# Designing a nanobody against a Thermoprotei PUA domain-containing protein

The site on this PUA domain-containing protein from Thermoprotei posed a problem of mixed chemistry. A tryptophan and several aliphatic side chains lay among glutamates and lysines, so a binder had to cover nonpolar surface while accommodating charges of both signs. All structures and effects on binding described here were computed, and none was measured.

Target sequence: MQIKREKPSKFELIQLKSVIAYQFGKEAVESIFKSNNSIEVSRYSTGRIRTVYINGEEALYFNPKIGLFSLSMYGASLIFPSIPKETKRIAVITEVFENYTKKTLLAPAVAWSTNDIRDGDEVFIVNENGELLALGKALLCHEEIKKIKRGKVALIKRKR

Starting nanobody (VHH) sequence: EVQLVESGGGLVQAGGSLRLSCAASGSISDANPLGWYRQAPGKQRVVVASILINGNLYYSNSVKGRFTISRDNAKNTVYLQMNSLKPEDTAVYYCWLGYGPPNNYWGQGTQVTVSS

Predicted complex (target, then binder):
Amino acid sequence: MQIKREKPSKFELIQLKSVIAYQFGKEAVESIFKSNNSIEVSRYSTGRIRTVYINGEEALYFNPKIGLFSLSMYGASLIFPSIPKETKRIAVITEVFENYTKKTLLAPAVAWSTNDIRDGDEVFIVNENGELLALGKALLCHEEIKKIKRGKVALIKRKR
Amino acid sequence: EVQLVESGGGLVQAGGSLRLSCAASGSISDANPLGWYRQAPGKQRVVVASILINGNLYYSNSVKGRFTISRDNAKNTVYLQMNSLKPEDTAVYYCWLGYGPPNNYWGQGTQVTVSS
């Protein structure tokens, strides 16, 4: 039952910062939790956090099955400029991706990936120069991405 | 850190050929992907030819059948053979080698000018 947005408790705020730091690094925490940002949450009927709102906009979605967040495109825009270039990125060939309509990113479209990617990770889909294009969920780790000639590399969750 | 030096550019008449070389200061055996990009005046830098992370070759539609990318790991060099050159191929050509961020490197570029 989604009722309303409210401020997170002090303990919930610590939990949010910890999970976000684990997933995306300390720089993401700094970007989200700037002193001038308004932070609110909505909850599942169980009382667990469901959605994190930054300045009134949906930014992060909690998945209780895995205990981690996924991002909206707005949430990504807040953190992506601040996180290191070696973090959670799959690069695509721009010419191929511009007309891409599929929900899955296939091996022939992949230019490079960062070595930190594991199966199931929230990933940033970028152009060859590292500029953000989309959000995805990795289906393969970095070492598998390096070897696969054909097949699915990631789910494309949201495009700009 | 790996340094990249492109060579082989210059002025050529339409229909001519050039071979670009990209000499790396270190081993390219672990560079995946690698390739050639170009930037025409006032335009974005775009991929021309690449050996992708999985070893597959990619060519942009504008150069298929005319350009060939290759690598010589023993010489730590990447090549771009450019045949049947057109005025539209006029650009600065950049070599790019990927060892994985932050270890992706660009060359300084070499000018290719194709006169009509």
């Amino acid at each position: 039952m989604q009722i309303k947005r409210e401020k997170p408790s002090k303990f919930e705020l610590i939990q949010l910062k910890s999970v976000i730091a684990y997933q995306f690094g300390k720089e993401a925490v700094e970007s989200i939790f700037k002193s001038n940002n308004s932070i609110e949450v909505s909850r599942y009927s169980t009382g667990r956090i469901r959605t994190v709102y930054i300045n009134g906009e949906e930014a992060l979605y909690f998945n209780p099955k895995i205990g981690l967040f996924s991002l909206s495109m707005y949430g990504a825009s807040l953190i992506f400029p601040s996180i290191p270039k070696e973090t959670k990125r799959i690069a695509v060939i721009t010419e191929v991706f511009e007309n891409y309509t599929k929900k899955t990113l296939l091996a022939p479209a992949v230019a490079w990936s960062t070595n930190d990617i594991r199966d199931g990770d929230e990933v940033f889909i970028v152009n060859e120069n590292g500029e953000l294009l989309a959000l995805g969920k990795a289906l393969l780790c970095h070492e598998e991405i390096k070897k696969i000639k054909r097949g699915k590399v990631a789910l494309i969750k949201r495009k700009r | 850190e790996v340094q990249l030096v492109e060579s082989g550019g210059g002025l050529v008449q339409a229909g001519g050929s050039l071979r670009l070389s990209c000499a790396a200061s270190g081993s390219i055996s672990d560079a995946n992907p690698l390739g050639w990009y170009r930037q025409a005046p006032g335009k974005q830098r775009v991929v021309v030819a690449s050996i992708l992370i999985n070893g597959n070759l990619y060519y942009s539609n504008s150069v298929k059948g005319r350009f060939t990318i290759s690598r010589d790991n023993a010489k730590n060099t990447v090549y771009l053979q450019m045949n049947s050159l057109k005025p539209e191929d006029t650009a600065v050509y950049y070599c790019w080698l990927g060892y994985g961020p932050p270890n992706n490197y660009w060359g300084q570029g070499t000018q290719v000018t194709v006169s009509s």

Numbering runs sequentially along each chain and does not follow an antibody scheme. Each variant made one change to the working design, the best binder up to that point.

## The CDR3 loop and the CDR2 flank

The first variant changed P to R at position 101 in CDR3, where the proline lay against target E86, W112 and T114. The predicted consequence was preserved binding, and the starting sequence remained the working design. The arginine kept only E86. Binder P102 reached target K85, while binder W96 lost W112, so gains and losses may have cancelled.

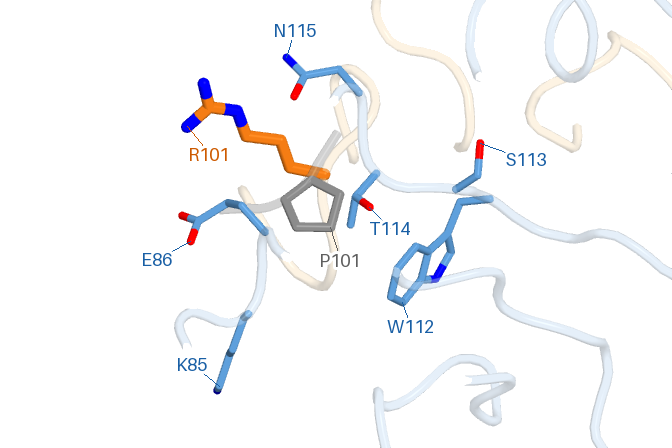
P to R at position 101 near target E86, W112 and T114, with the old side chain gray, the new one orange and target residues blue. Only one of the repeated predictions is pictured each time, with dashes for its possible hydrogen bonds; the text follows the consensus of the predictions, so the two can differ.

Next came Y to R at position 58 in CDR2. The tyrosine rested on target I93 and V96 and hydrogen-bonded to E95. The change was predicted to render the binder less potent and was dropped. The arginine could not be placed reliably, but a flexible, charged chain was plausibly a poor substitute for a ring on those aliphatic residues, even with a glutamate nearby.

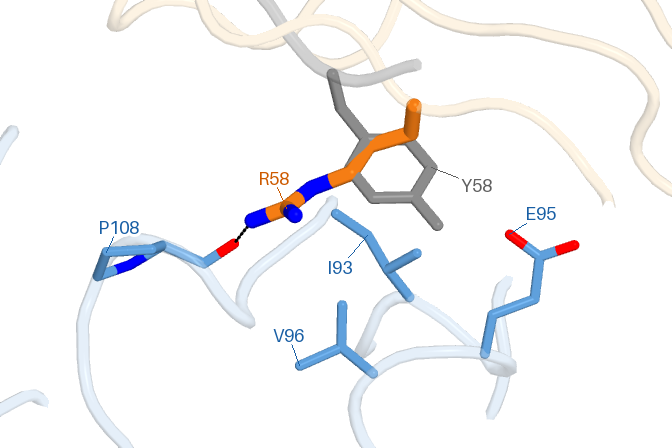
Y to R at position 58, with target I93, E95 and V96.

The same tyrosine, with the same partners, was then changed from Y to H. The modelled complex was about equally stable, and tyrosine stayed. Histidine held on to target I93 alone, suggesting that a smaller ring could suffice and that the bond to E95 was dispensable here.

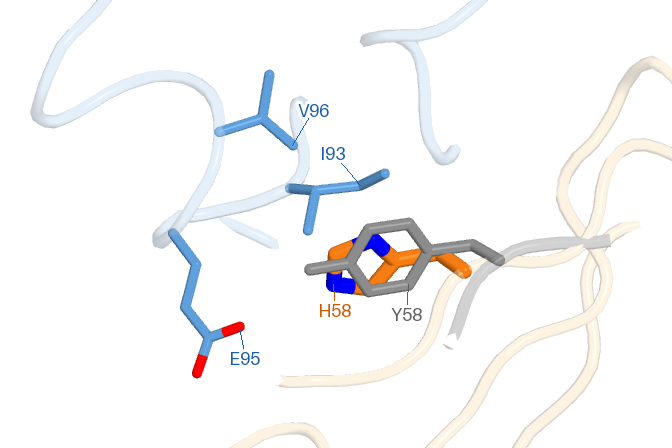
Y to H at position 58, with target I93, E95 and V96.

## CDR1 and CDR2 along the target strand

Changing P to I at position 33 in CDR1 replaced a residue that touched target A111 and W112. This was computed to be neutral for binding and was not kept. Isoleucine covered the same residues, and binder I53 gained target V110. The extra nonpolar bulk apparently bought little.

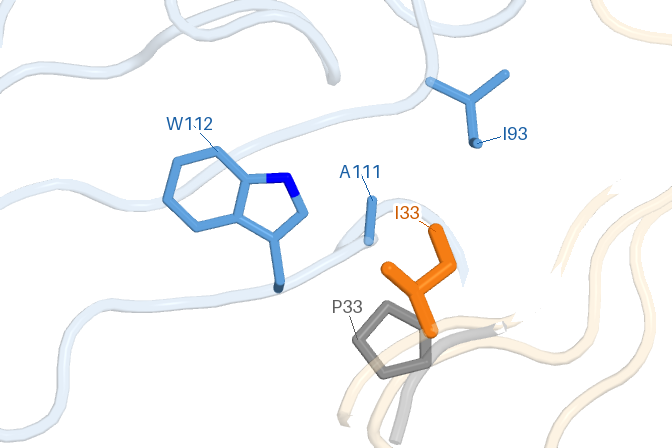
P to I at position 33, with target A111 and W112.

Another variant changed N to Y at position 54 in CDR2. The asparagine hydrogen-bonded to the backbone of target I148, and its own backbone bonded to K149. Predicted affinity was similar, so asparagine stayed. The tyrosine leaned on K149 without those bonds, and the interface shifted. Binder Y37, V47 and Y58 gained contacts with target E128, I93 and E95, respectively, while binder P33 lost W112 and I53 lost A111 and W112. The rearrangement may have compensated for the missing bonds.

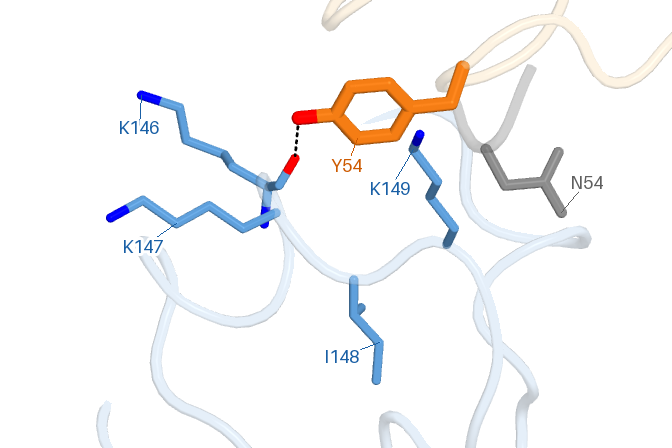
N to Y at position 54 near target I148 and K149, with the old binder laid onto the new pose.

The proline against target A111 and W112 was next changed from P to A at position 33. The predicted consequence was strengthened binding, and this became the working design. Alanine touched only A111, but binder Y37 gained a hydrogen bond to target E128, I53 reached V110, and N54 settled against I148. Since isoleucine had brought no benefit, the smaller side chain may have helped by letting its neighbors seat better.

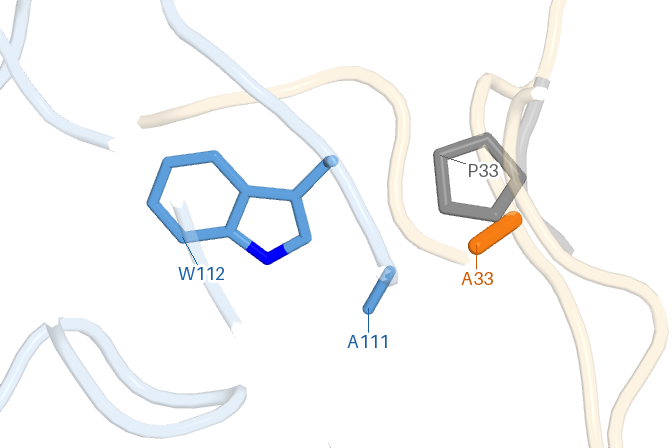
P to A at position 33, with target A111 and W112.

## CDR2 against the aliphatic patch

The change of S to R at position 50 replaced a CDR2 serine that only grazed target I93. It was predicted to render the binder far less potent and was discarded. No dependable pose emerged. A long, charged side chain may simply not have fitted where serine did.

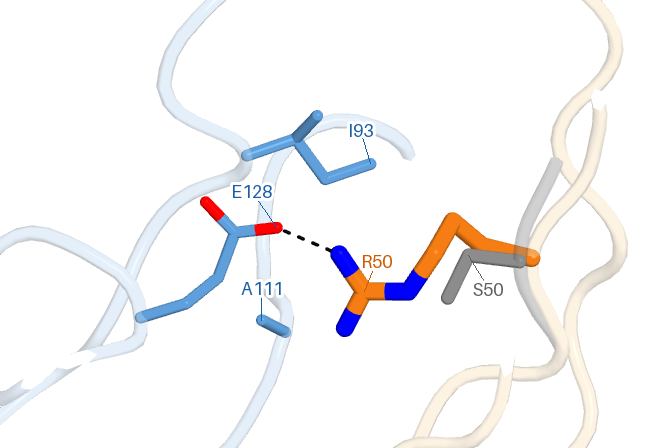
S to R at position 50, with target I93, A111 and E128.

Then came Y to E at position 58, where the tyrosine in this working design lay on target I93 and V96. The modelled complex was much less stable, and tyrosine stayed. The pose was too uncertain to read contacts from. Glutamate probably suffered both from lacking a ring and from bringing negative charge near target E95.

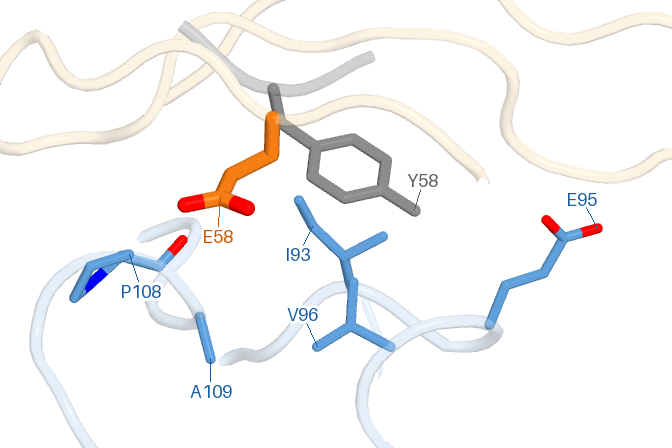
Y to E at position 58, with target I93, E95 and V96.

## The acidic edge and the central strand

The next change was P to H at position 101, whose proline now touched target K85 and W112. It was computed to be favorable for binding and joined A33 in the working design. Histidine lay against target E86, binder P102 took over K85, and framework W106 gained a hydrogen bond to target N129, although binder N54 lost its packing on I148. Reaching E86 was unlikely to be the whole explanation, since arginine had done so without benefit. A resettling of CDR3 may have contributed.

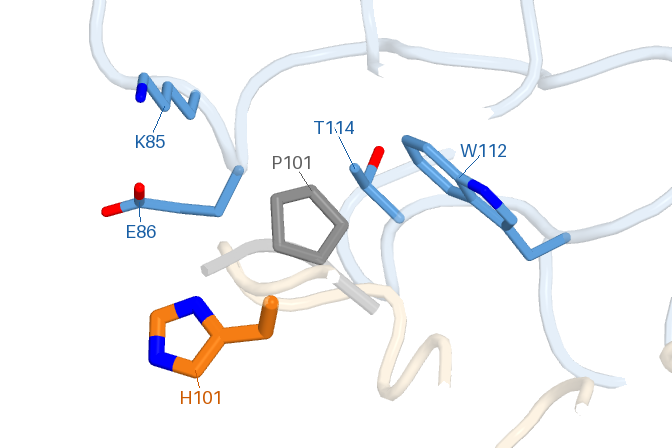
P to H at position 101, with target K85, E86 and W112.

Changing I to D at position 53 in CDR2 removed a side chain nestled among target A111, W112, I145 and K146, at a residue whose backbone bonded to that of A111. Predicted affinity was far lower, and isoleucine was retained. The model found no trustworthy pose. Burying a carboxylate in this largely nonpolar pocket would likely have cost more than K146 could repay.

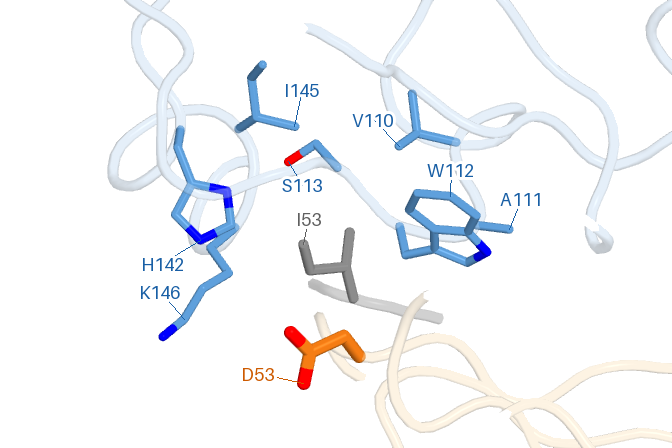
I to D at position 53, with target A111, W112, I145 and K146.

## Position 58 beside the target helix

Y to R at position 58 was tried on the design carrying A33 and H101, where tyrosine touched target I93 and V96 and bonded to E95. The predicted consequence was weakened binding, so the change was dropped. Arginine kept only V96 and formed no bond to E95. Binder V47 reached target I93 and L52 reached P108, while H101 lost E86. The new contacts apparently did not make up for the ring.

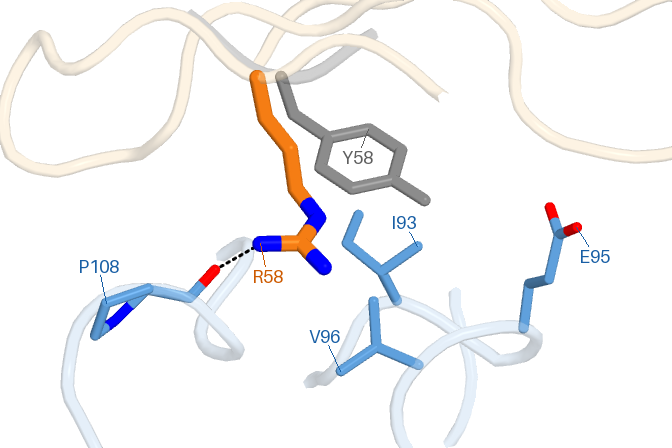
Y to R at position 58, with target I93, E95, V96 and P108.

## The middle of CDR3

The following variant changed G to M at position 100, where glycine only brushed target W112, S113 and T114. This was predicted to render the binder far more potent, and it was carried forward. The methionine itself made no consistent contact with the target. Instead, neighboring binder Y99 came to lie on W112, S113 and T114, while H101 lost its packing on E86. Replacing a flexible glycine probably favored a loop shape that presented the tyrosine to the target.

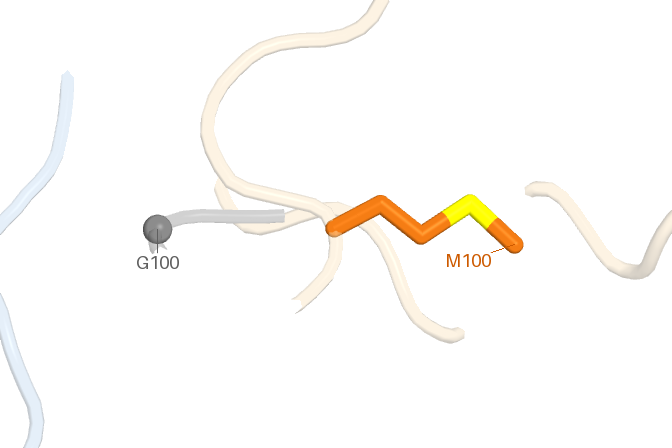
G to M at position 100, with the old binder laid onto the new pose and no target residue close enough to draw.

That tyrosine, touching target E86, W112, S113 and T114, was then changed from Y to F at position 99. The modelled complex was about as stable as before, and tyrosine stayed. Phenylalanine kept all but S113, which suggested that the ring mattered more than the hydroxyl.

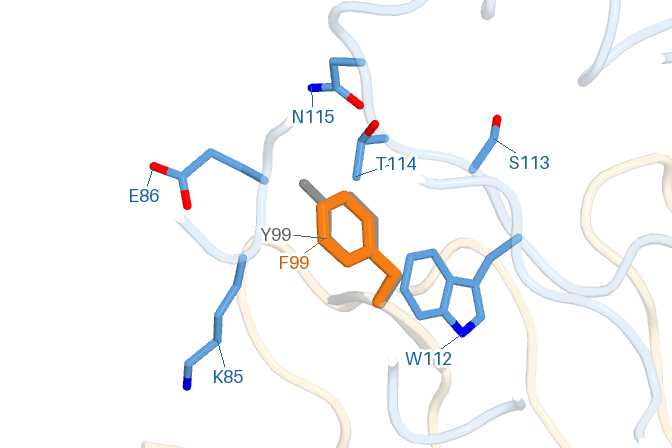
Y to F at position 99, with target E86, W112, S113 and T114.

Changing H to R at position 101 replaced a histidine that now only skimmed target E86 and N115. It was computed to be neutral for binding and was not adopted. Arginine just reached N115. With the loop in this arrangement, the position seemed to contribute little directly.

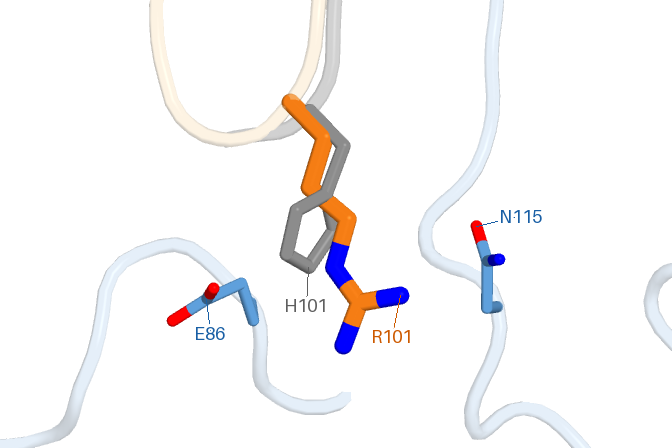
H to R at position 101, with target E86 and N115.

## CDR2 at the I148 and K149 loop

N to Y at position 54 was tried on the design that included M100, with the asparagine still hydrogen-bonded to target I148 and K149. Predicted affinity was far lower, and asparagine was kept. There was no reliable pose to inspect. The starting binder had absorbed this change by shifting, and this one may have been less able to do so. Tolerance in one background did not carry over to another.

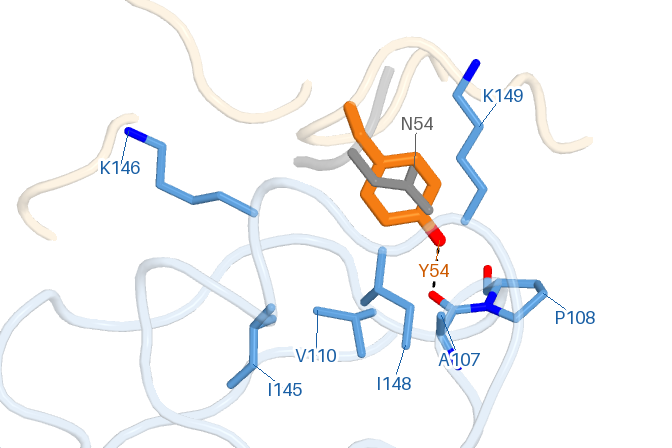
N to Y at position 54, with target K146, I148 and K149.

## Around target W112 and I93

Next was N to P at position 104 in CDR3, where asparagine both touched and hydrogen-bonded to target W112. The predicted consequence was weakened binding, and the change was set aside. Proline lay against target N129 instead. Binder A33 gained A111 and W112, but I53 lost V110, Y58 lost its bond to E95, and Y99 lost S113. Proline could not replace the hydrogen bond and may also have distorted the loop.

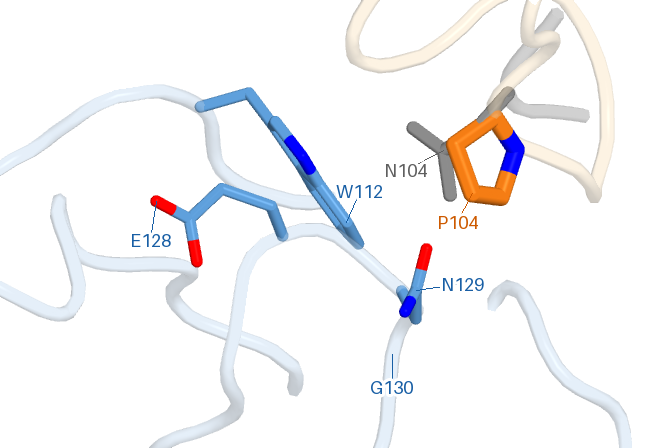
N to P at position 104, with target W112 and N129.

The change of G to P at position 98 in CDR3 replaced a glycine in slight contact with target W112. It was predicted to render the binder far less potent, so glycine stayed. Proline did press against W112, and binder L52 gained A111. However, binder N32 lost W112, Y37 lost its bond to E128, and V47 lost E95. Proline's bulk or restricted backbone probably disturbed the wider fit.

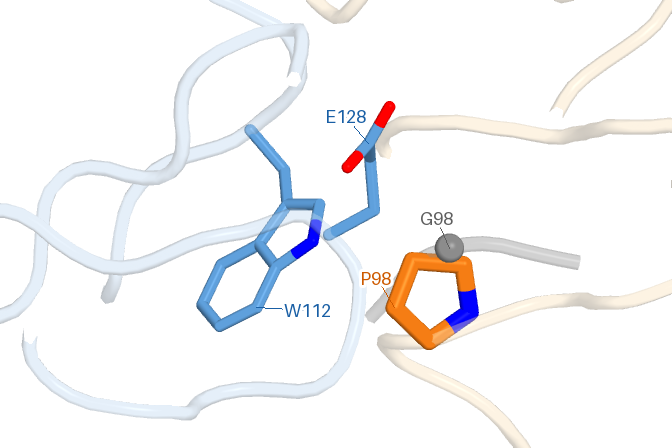
G to P at position 98, with target W112 and E128.

Y to R at position 58 was also made in this background, with tyrosine again on target I93 and V96 and bonded to E95. The modelled complex was much less stable, and the change was rejected. Arginine only grazed I93, V96 and P108, and binder Y99 lost target S113. Once more, this patch appeared to prefer a ring.

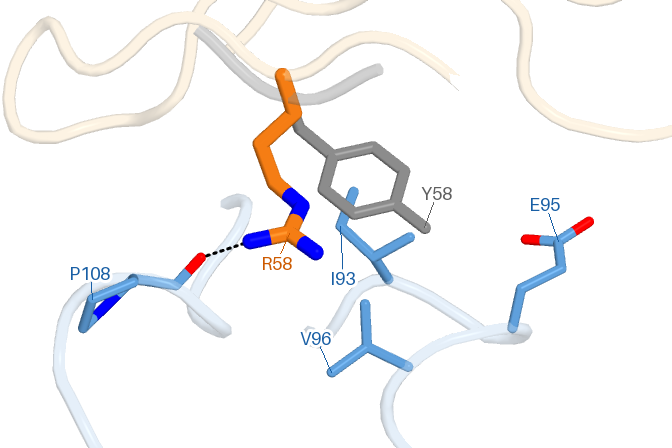
Y to R at position 58, with target I93, E95, V96 and P108.

## What the target wants from a binder

The best design combined P to A at position 33, P to H at position 101 and G to M at position 100. It had a confidently modelled interface and was predicted to bind far better than the start.

Final sequence: EVQLVESGGGLVQAGGSLRLSCAASGSISDANALGWYRQAPGKQRVVVASILINGNLYYSNSVKGRFTISRDNAKNTVYLQMNSLKPEDTAVYYCWLGYMHPNNYWGQGTQVTVSS

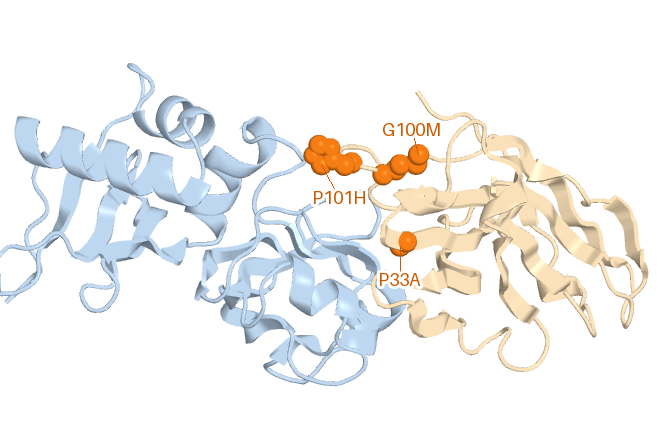
The whole final complex, with the target pale blue, the binder pale orange and the side chains that differ from the start as orange spheres.

The predictions favored surrounding target W112, which was contacted by binder N32, I53, W96, Y99 and N104. They supported a nonpolar side chain at 53, an aromatic ring at 99, and hydrogen-bonding asparagines at 104 and, in the improved design, 54. Over target I93 and V96 they favored a ring at 58, with tyrosine and histidine comparable in the starting design. Framework Y37 and W106 bonded to target E128 and N129, and V47 and L52 helped cover I93, though none of these was varied.

The predictions also favored residues that seemed to position their neighbors: alanine at 33, methionine at 100 and glycine at 98. Histidine at 101 improved on proline, although arginine later did as well. The changes to avoid were arginine at 50, aspartate at 53, arginine or glutamate at 58, proline at 98 or 104, and tyrosine at 54 in the improved design. Despite the charges around the site, the predictions rewarded nonpolar fit and well-placed hydrogen bonds over added charge.